# Design review: a minibinder for a MADF domain-containing protein

The target is a MADF domain-containing protein from Papilionoidea.

Target sequence: MAKWSEDKTIKFVSEYVVHKCLWNFKNHLYKNKQARHSSYTAIKEAMDIPGLDVNAVITEIKNIRSTYSQEVKKINDSMKSGAGADSIYRPSVKWFDILHDVLRSVNLENRRRVIWYDFFLT

Starting binder sequence: MTALEKLRELLAEHPRYKASFDAIGVDVDADDDDDLEEALEFAVEYGIDDDDQTAEILDIARQLLAAQ

The predicted pose of the binder on its target:
Amino acid sequence: MAKWSEDKTIKFVSEYVVHKCLWNFKNHLYKNKQARHSSYTAIKEAMDIPGLDVNAVITEIKNIRSTYSQEVKKINDSMKSGAGADSIYRPSVKWFDILHDVLRSVNLENRRRVIWYDFFLT
Amino acid sequence: MTALEKLRELLAEHPRYKASFDAIGVDVDADDDDDLEEALEFAVEYGIDDDDQTAEILDIARQLLAAQ
């Protein structure tokens, strides 16, 4: 994959989170394909990277979500091992908190998934 | 056969699907089967097929859960 700088990735995640239809399953446009396509196009334009297209935006969102899930797993695994608070895993990716702030808010409202990465750590 | 047993058979035959499941929020390496099944159920209920690859993996996920 093309390698983006950390600053570019932070910018990408920051643009992604403002488009609630792309991640908030309670958003009334969540399954609306035209609204989602418009959001992808807006992210592409905001990034202003030559050659970046909507398919690449979609792919990068998938990569970001996958990495996010792996970081959450590391946190949860570190809590299950009985480690003290000083030993709990802390994500090093700089955009983690940006994405986690919006995703935990949605999950707390719905209670459909157990979120054990709790606010005590932030 | 359970949905998780089918998922594991699928990944044995098609290891590259692991990245596809990760992309829809399903960590196939989760060590808690209840967490894995919950993630799979969530992906089927709320997954979005904005490209052909995601549409394919979501269809597979639906098939895994449809059989008990």

All structures and outcomes described here are computed predictions, and none has been checked by experiment.

## Design 1: A19D + I48V

Binder A19, in helix 2, has no steady contact with the target, while loop residue I48 rests against target Y30, K31 and R36. With A19D + I48V, predicted affinity rises sharply, and this becomes the working design.

The binder shifts, and V48 meets target Y30, K33 and R36, while D19 still has no steady partner. Binder Q53 loses its hydrogen bond to target K62, but binder D31 also escapes the like charge of target D77. Less repulsion may contribute to the gain, which cannot be assigned to either mutation alone.

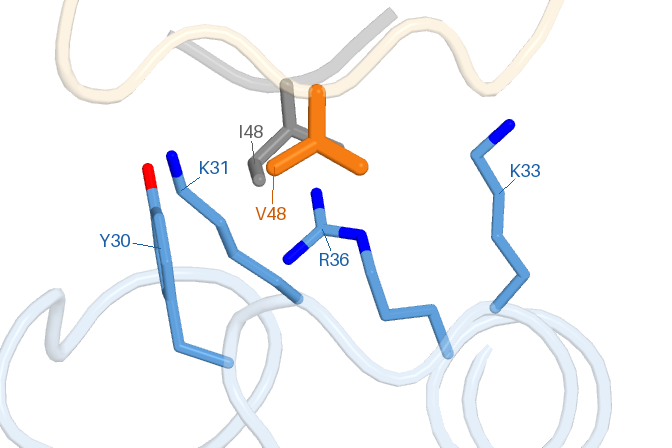
I48V beside target Y30, K31, K33 and R36, with the old side chain in gray, the new one in orange and target residues in blue. Here and below, any dashes link polar atoms that lie close in one sampled model; some don't hold up in repeat predictions, and the text doesn't count them.

## Design 2: F42R

Binder F42, in helix 3, lies against target F25. Replacing it with arginine makes the modelled interaction much weaker. R42 only grazes target F25, N110 and R112, and binder V48 loses contact with target K33. A flexible, charged chain is probably a poor substitute for a ring beside the target's phenylalanine.

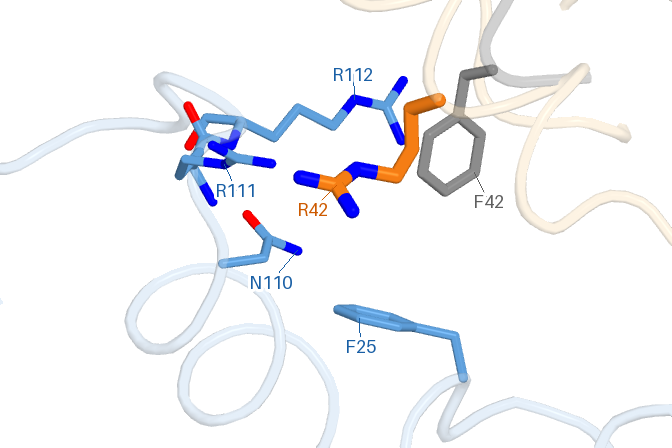
F42R with target F25, N110, R111 and R112.

## Design 3: E45W + T54Q

Binder E45, in helix 3, makes a backbone hydrogen bond with target K31, and T54, in helix 4, hydrogen-bonds to target K62. The two mutations together are predicted to be strongly deleterious. The binder cannot be placed reliably, so contacts offer no explanation. Losing an acid near a basic surface is one possibility.

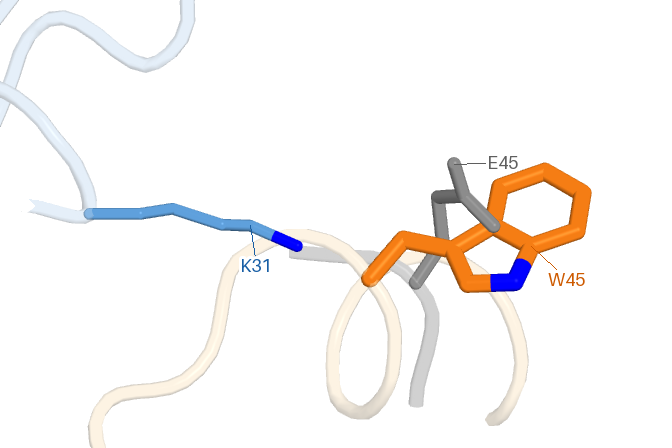
E45W, overlaid on the working design's pose, beside target K31.

## Design 4: D22Y

Binder D22, in helix 2, hydrogen-bonds to target S66. Tyrosine here is expected to help, and D22Y joins the working design.

Y22 lies across target S66, S69, Q70 and K73, with a backbone hydrogen bond to S69. As the binder repositions, its D19 gains a backbone hydrogen bond with target S66 and its D27 a salt bridge with target K73, while its T54 loses the bond to target K62. The ring's broader coverage of the target helix and the new polar contacts likely outweigh that loss.

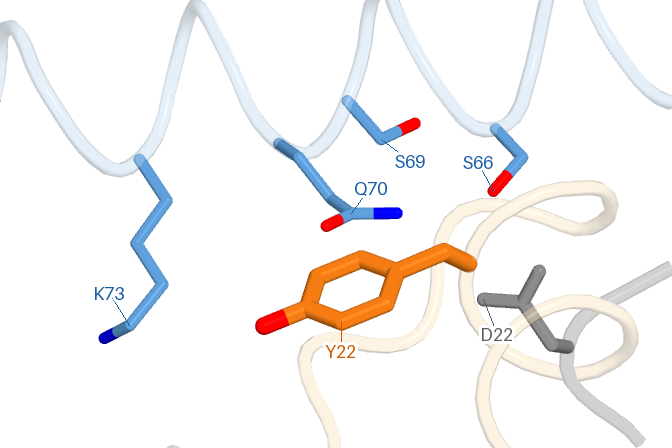
D22Y with target S66, S69, Q70 and K73.

## Design 5: D50L

Binder loop residue D50 sits against target R36 and Y40, forming a salt bridge with the first and a hydrogen bond with the second. With leucine in its place, predicted affinity falls steeply. No dependable pose emerges, but leucine can make neither polar interaction, which suggests that this site relies on the carboxylate.

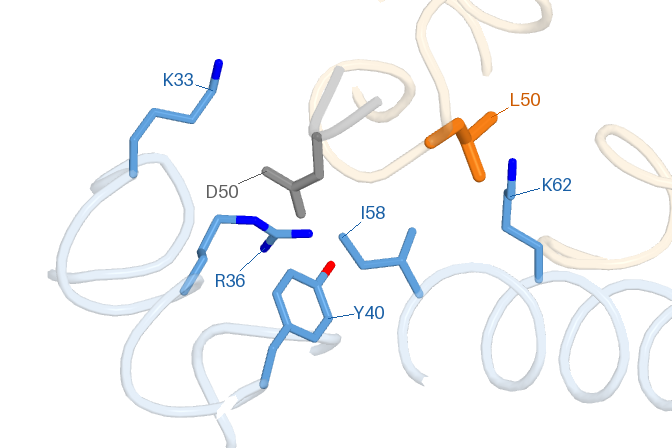
D50L, overlaid on the working design's pose, among target K33, R36, Y40, I58 and K62.

## Design 6: D35T + L36F

Binder D35 and L36 are in helix 3, and neither touches the target consistently. D35T + L36F is predicted to be beneficial, and both mutations are carried forward. The new residues also lack steady target contacts, so the interface does not explain the gain. An effect on the binder's own packing is possible.

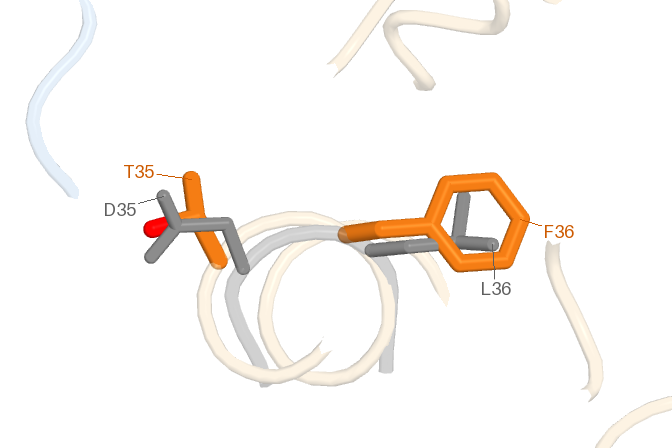
D35T + L36F, with no target residue near enough to be drawn.

## Design 7: D27L + F42I

Binder loop residue D27 forms a salt bridge with target K73, and F42 now contacts both target F25 and W116. Making both positions aliphatic is expected to hurt badly. The binder's placement becomes uncertain. Removing the charge, the ring or both could be responsible.

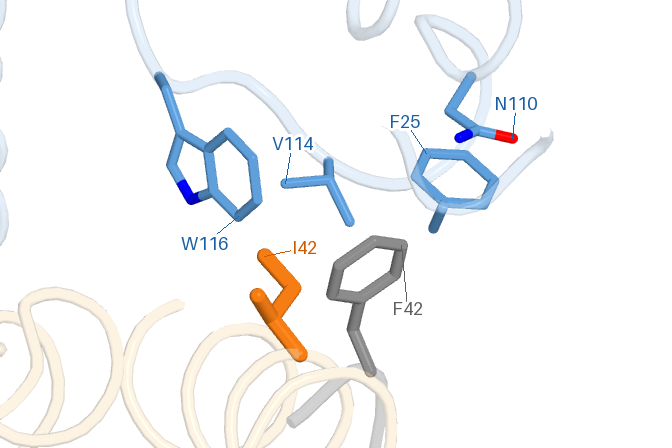
F42I, overlaid on the working design's pose, with target F25, N110, V114 and W116.

## Design 8: Y22F + E38R

Binder Y22 covers target S66, S69, Q70 and K73, while E38, in helix 3, just brushes target V114. The modelled interaction gets far weaker with Y22F + E38R, and no reliable pose remains. The missing hydroxyl might matter, or R38 might repel the target's nearby arginines, but this design cannot separate the two.

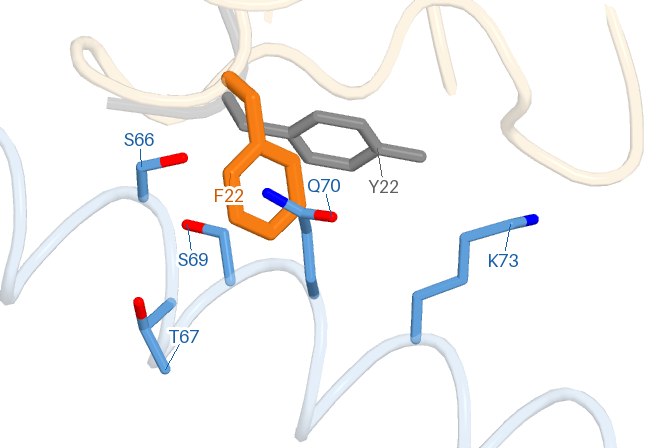
Y22F, overlaid on the working design's pose, with target S66, S69, Q70 and K73.

## Design 9: E38Y + D51I

Binder E38 has only its glancing contact with target V114, whereas loop residue D51 rests on target I58 and forms a salt bridge with target K62. Predicted affinity falls a long way with E38Y + D51I. There is no trustworthy pose to inspect, though removing two acids that face a basic surface is a plausible cause.

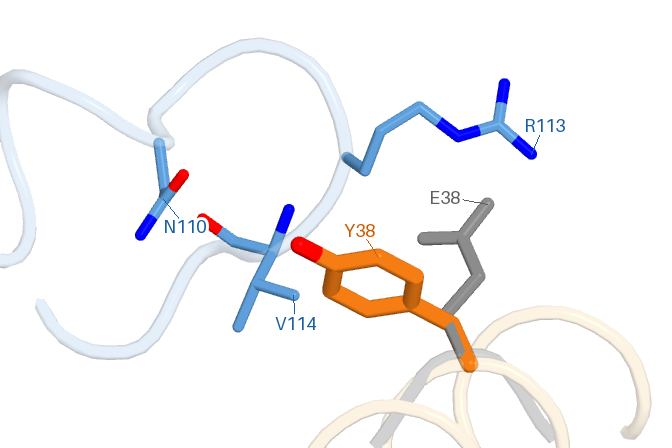
E38Y, overlaid on the working design's pose, near target N110, R113 and V114.

## Design 10: D27N + F42M

Binder D27 pairs with target K73, and F42 lies against target F25 and W116. D27N + F42M is predicted to be deleterious. N27 still touches target K73 but has no salt bridge, and M42 hardly reaches target F25. Either loss could account for the decline, since the amide lacks the charge and methionine lacks the flat face.

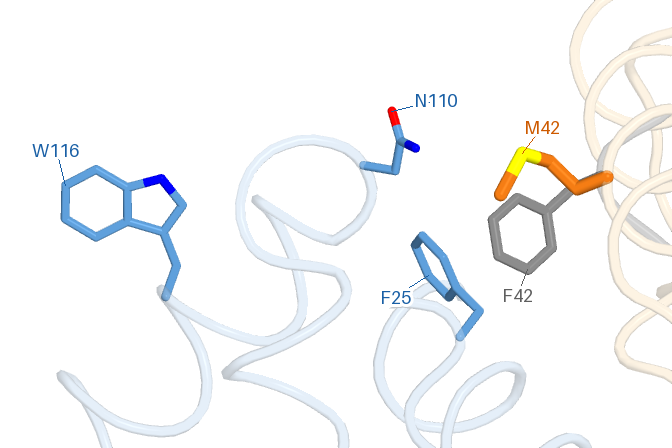
F42M with target F25, N110 and W116.

## Design 11: A23Y + Y46N

Binder A23, in helix 2, sits against target K62 and S66. Binder Y46, in helix 3, contacts target F25 and makes a backbone hydrogen bond with target Y30. Together, A23Y and Y46N greatly weaken the modelled interaction.

In a shifted pose, Y23 hydrogen-bonds to target R36 and Y40 and touches I61 and K62, while N46 only skims target Y30 and K31. Binder D19 loses its bonds to target S66 and Q70, and binder Y22 its bond to target S69. The added bulk may displace helix 2, and losing the ring at 46 may also be costly.

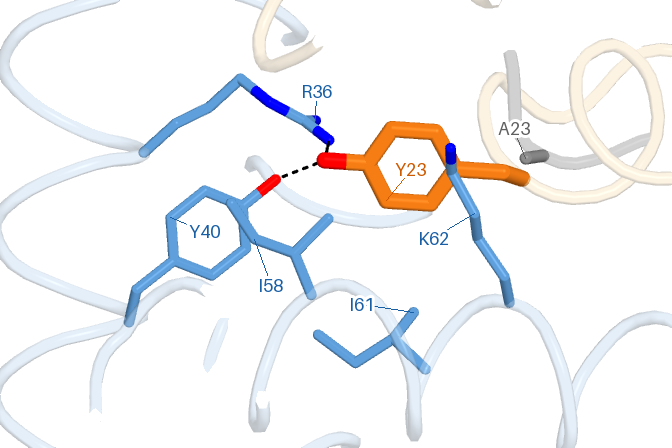
A23Y, with the earlier binder overlaid on the new pose, among target R36, Y40, I58, I61 and K62.

## Design 12: E38Q + Y46F

Binder E38 grazes target V114, and Y46 engages target F25 and Y30. E38Q + Y46F is predicted to be about neutral, and the working design stays as it is. Q38 has no steady target contact, while F46 preserves both of the tyrosine's interactions. The hydroxyl at 46 and the charge at 38 therefore appear dispensable, at least in combination.

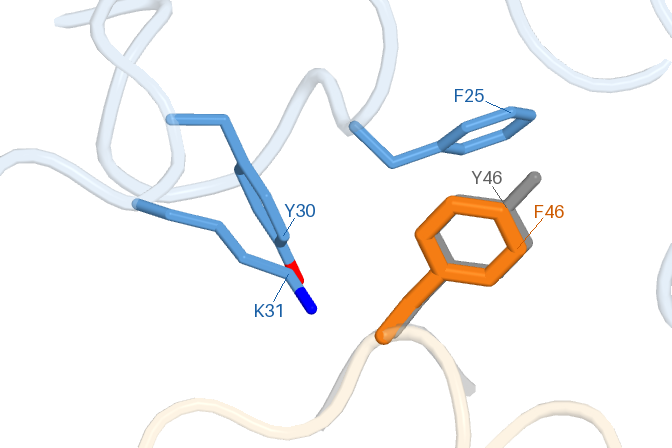
Y46F with target F25, Y30 and K31.

## Design 13: Y22D + E38S

Binder Y22 spans the target helix from S66 to K73, and E38 lightly touches target V114. Restoring aspartate at 22 and placing serine at 38 is expected to hurt considerably.

D22 keeps contact with target S66 and S69 and hydrogen-bonds to Q70, but does not reach K73. Binder D19 loses its backbone bond with target S66, while S38 gains one with target R112. Reduced coverage of the helix fits the result of design 4, although E38S may share the blame.

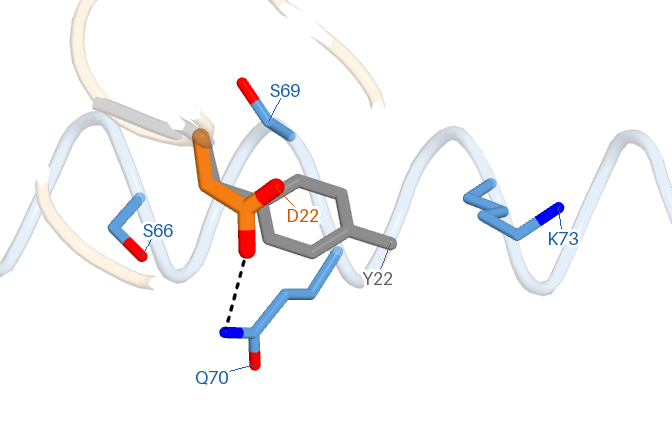
Y22D with target S66, S69, Q70 and K73.

## Design 14: F42H

Histidine replaces binder F42, which contacts target F25 and W116. Predicted affinity is essentially unchanged, and the working design keeps F42. H42 still lies against target F25, though no longer against W116. Set beside the arginine, isoleucine and methionine variants, this suggests that a flat ring on target F25 is what counts.

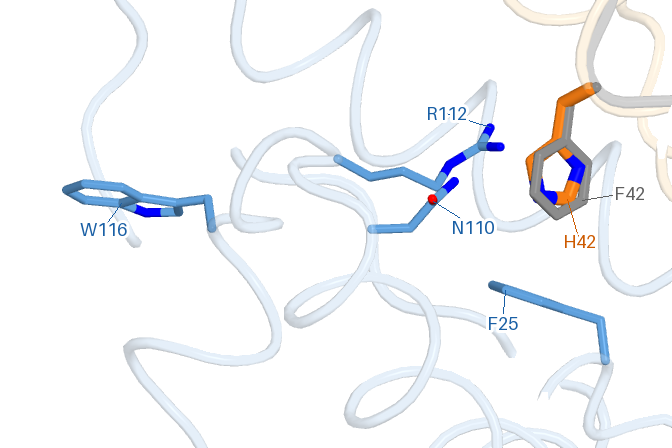
F42H with target F25, N110, R112 and W116.

## Design 15: D29Y + T54D

Binder loop residue D29 makes a backbone hydrogen bond with target K73, and T54 now only grazes target K62. The modelled interaction holds about level with D29Y + T54D, and neither mutation is kept.

D54 forms a salt bridge with target K62, while Y29 scarcely reaches target K73. Binder D19 and G47 gain hydrogen bonds with target S66 and K31, respectively. However, target K33 loses its packing with binder V48 and its salt bridge with D49, and binder D51 leaves target I58. The gains and losses may simply cancel.

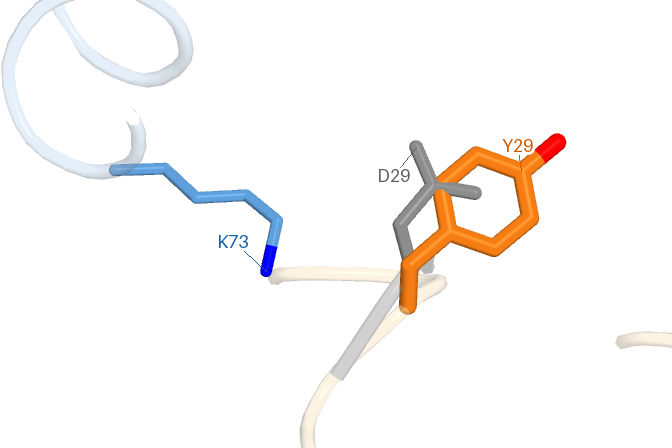
D29Y beside target K73.

## Design 16: Y22D + T54E

Binder Y22 rests on target S66, S69, Q70 and K73, and T54 is in marginal contact with target K62. With acids at both positions, predicted affinity falls sharply. The binder has no well-defined placement. Losing the tyrosine is a likely contributor, given design 4, but the effect of T54E alone is unknown.

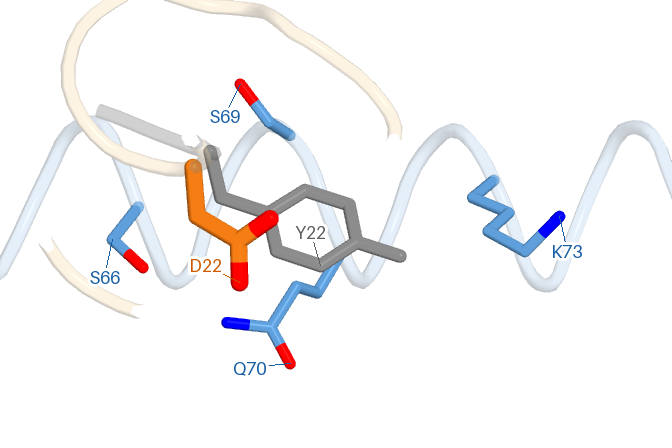
Y22D, overlaid on the working design's pose, with target S66, S69, Q70 and K73.

## Design 17: Y22L + A30P

Binder Y22 lies along the target helix that carries K73, a lysine that binder loop residue A30 just reaches. Y22L + A30P is predicted to be highly deleterious. Without a reliable pose, the reason is speculative: leucine may cover the helix poorly, or proline may distort the binder loop holding D27 and D29.

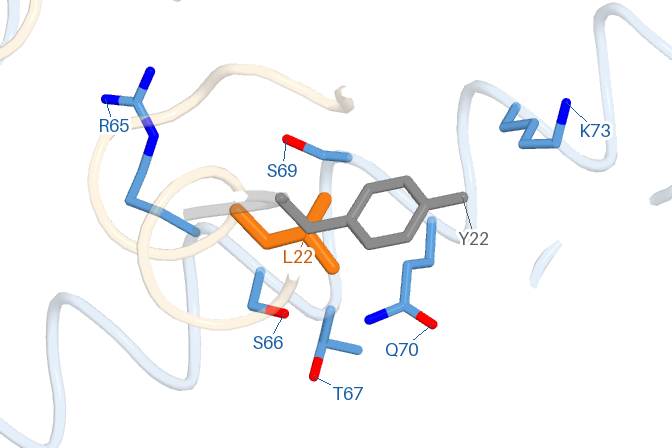
Y22L, overlaid on the working design's pose, with target R65, S66, S69, Q70 and K73.

## Design 18: E38V

Binder E38, which only brushes target V114, is changed to valine on its own. The modelled interaction becomes much weaker. V38 gains contact with target R112, so the contacts do not explain the drop. Since glutamine appears tolerated, the position may favor a long, polar side chain that suits a helix, whereas valine is short, nonpolar and branched near the backbone.

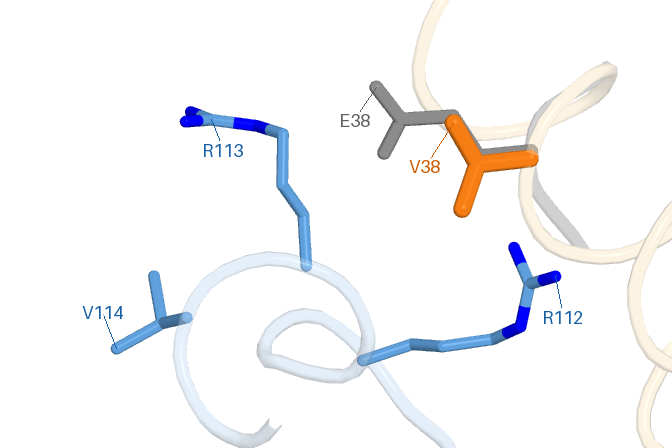
E38V with target R112, R113 and V114.

## Design 19: D51F

Binder D51 touches target I58 and pairs with the charge of target K62. Phenylalanine here is expected to hurt severely, and the binder can no longer be placed with confidence. The likely cause, consistent with the D51I variant in design 9, is the loss of the salt bridge, perhaps compounded by the ring's bulk.

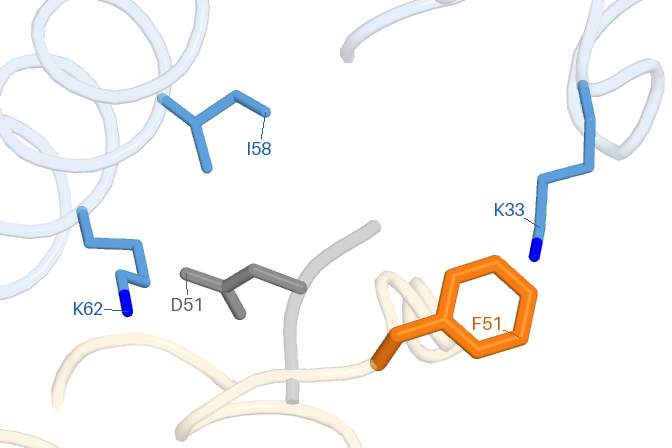
D51F, overlaid on the working design's pose, with target K33, I58 and K62.

## The final design

The best binder overall is design 6, which carries A19D + D22Y + D35T + L36F + I48V. Its predicted affinity is far above that of the starting binder, and its interface is modelled with confidence.

Final binder sequence: MTALEKLRELLAEHPRYKDSFYAIGVDVDADDDDTFEEALEFAVEYGVDDDDQTAEILDIARQLLAAQ

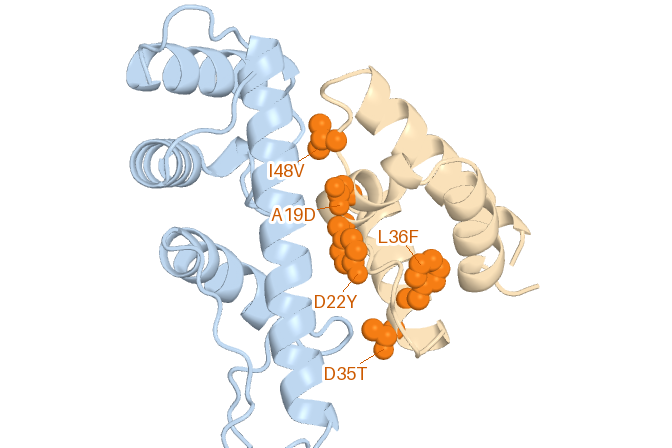
The final complex, with the target in pale blue, the binder in pale orange and side chains that differ from the start as orange spheres.

## What this target wants from a binder

The predictions favor acids facing the target's basic side chains. Binder D49 pairs with target K33, D50 with target R36 and Y40, D51 with target K62, and D27 with target K73. The evidence is firmest for D50 and D51, where single hydrophobic replacements sharply lower predicted affinity. An extra salt bridge is no guarantee of improvement, as D29Y + T54D shows.

They also favor aromatic rings at two sites. Binder Y22 covers the target helix from S66 to K73 and outperforms aspartate, while phenylalanine and leucine are tested there only alongside other mutations. At target F25, binder position 42 accepts phenylalanine or histidine, and position 46 appears to accept tyrosine or phenylalanine.

Around these anchors, the favored binder keeps a small residue at 23, valine at 48 against target Y30, K33 and R36, and D19 bonded to target S66 and Q70. Binder position 38 does best with glutamate or glutamine despite its minimal contact. A19D + I48V and D35T + L36F are each supported only as pairs.

The predictions argue against hydrophobic replacements for the loop acids, nonaromatic residues at 42 and valine at 38. With less certainty, because the mutations come in pairs, they also discourage bulk at 23, proline at 30, tryptophan at 45 and losing the ring at 46.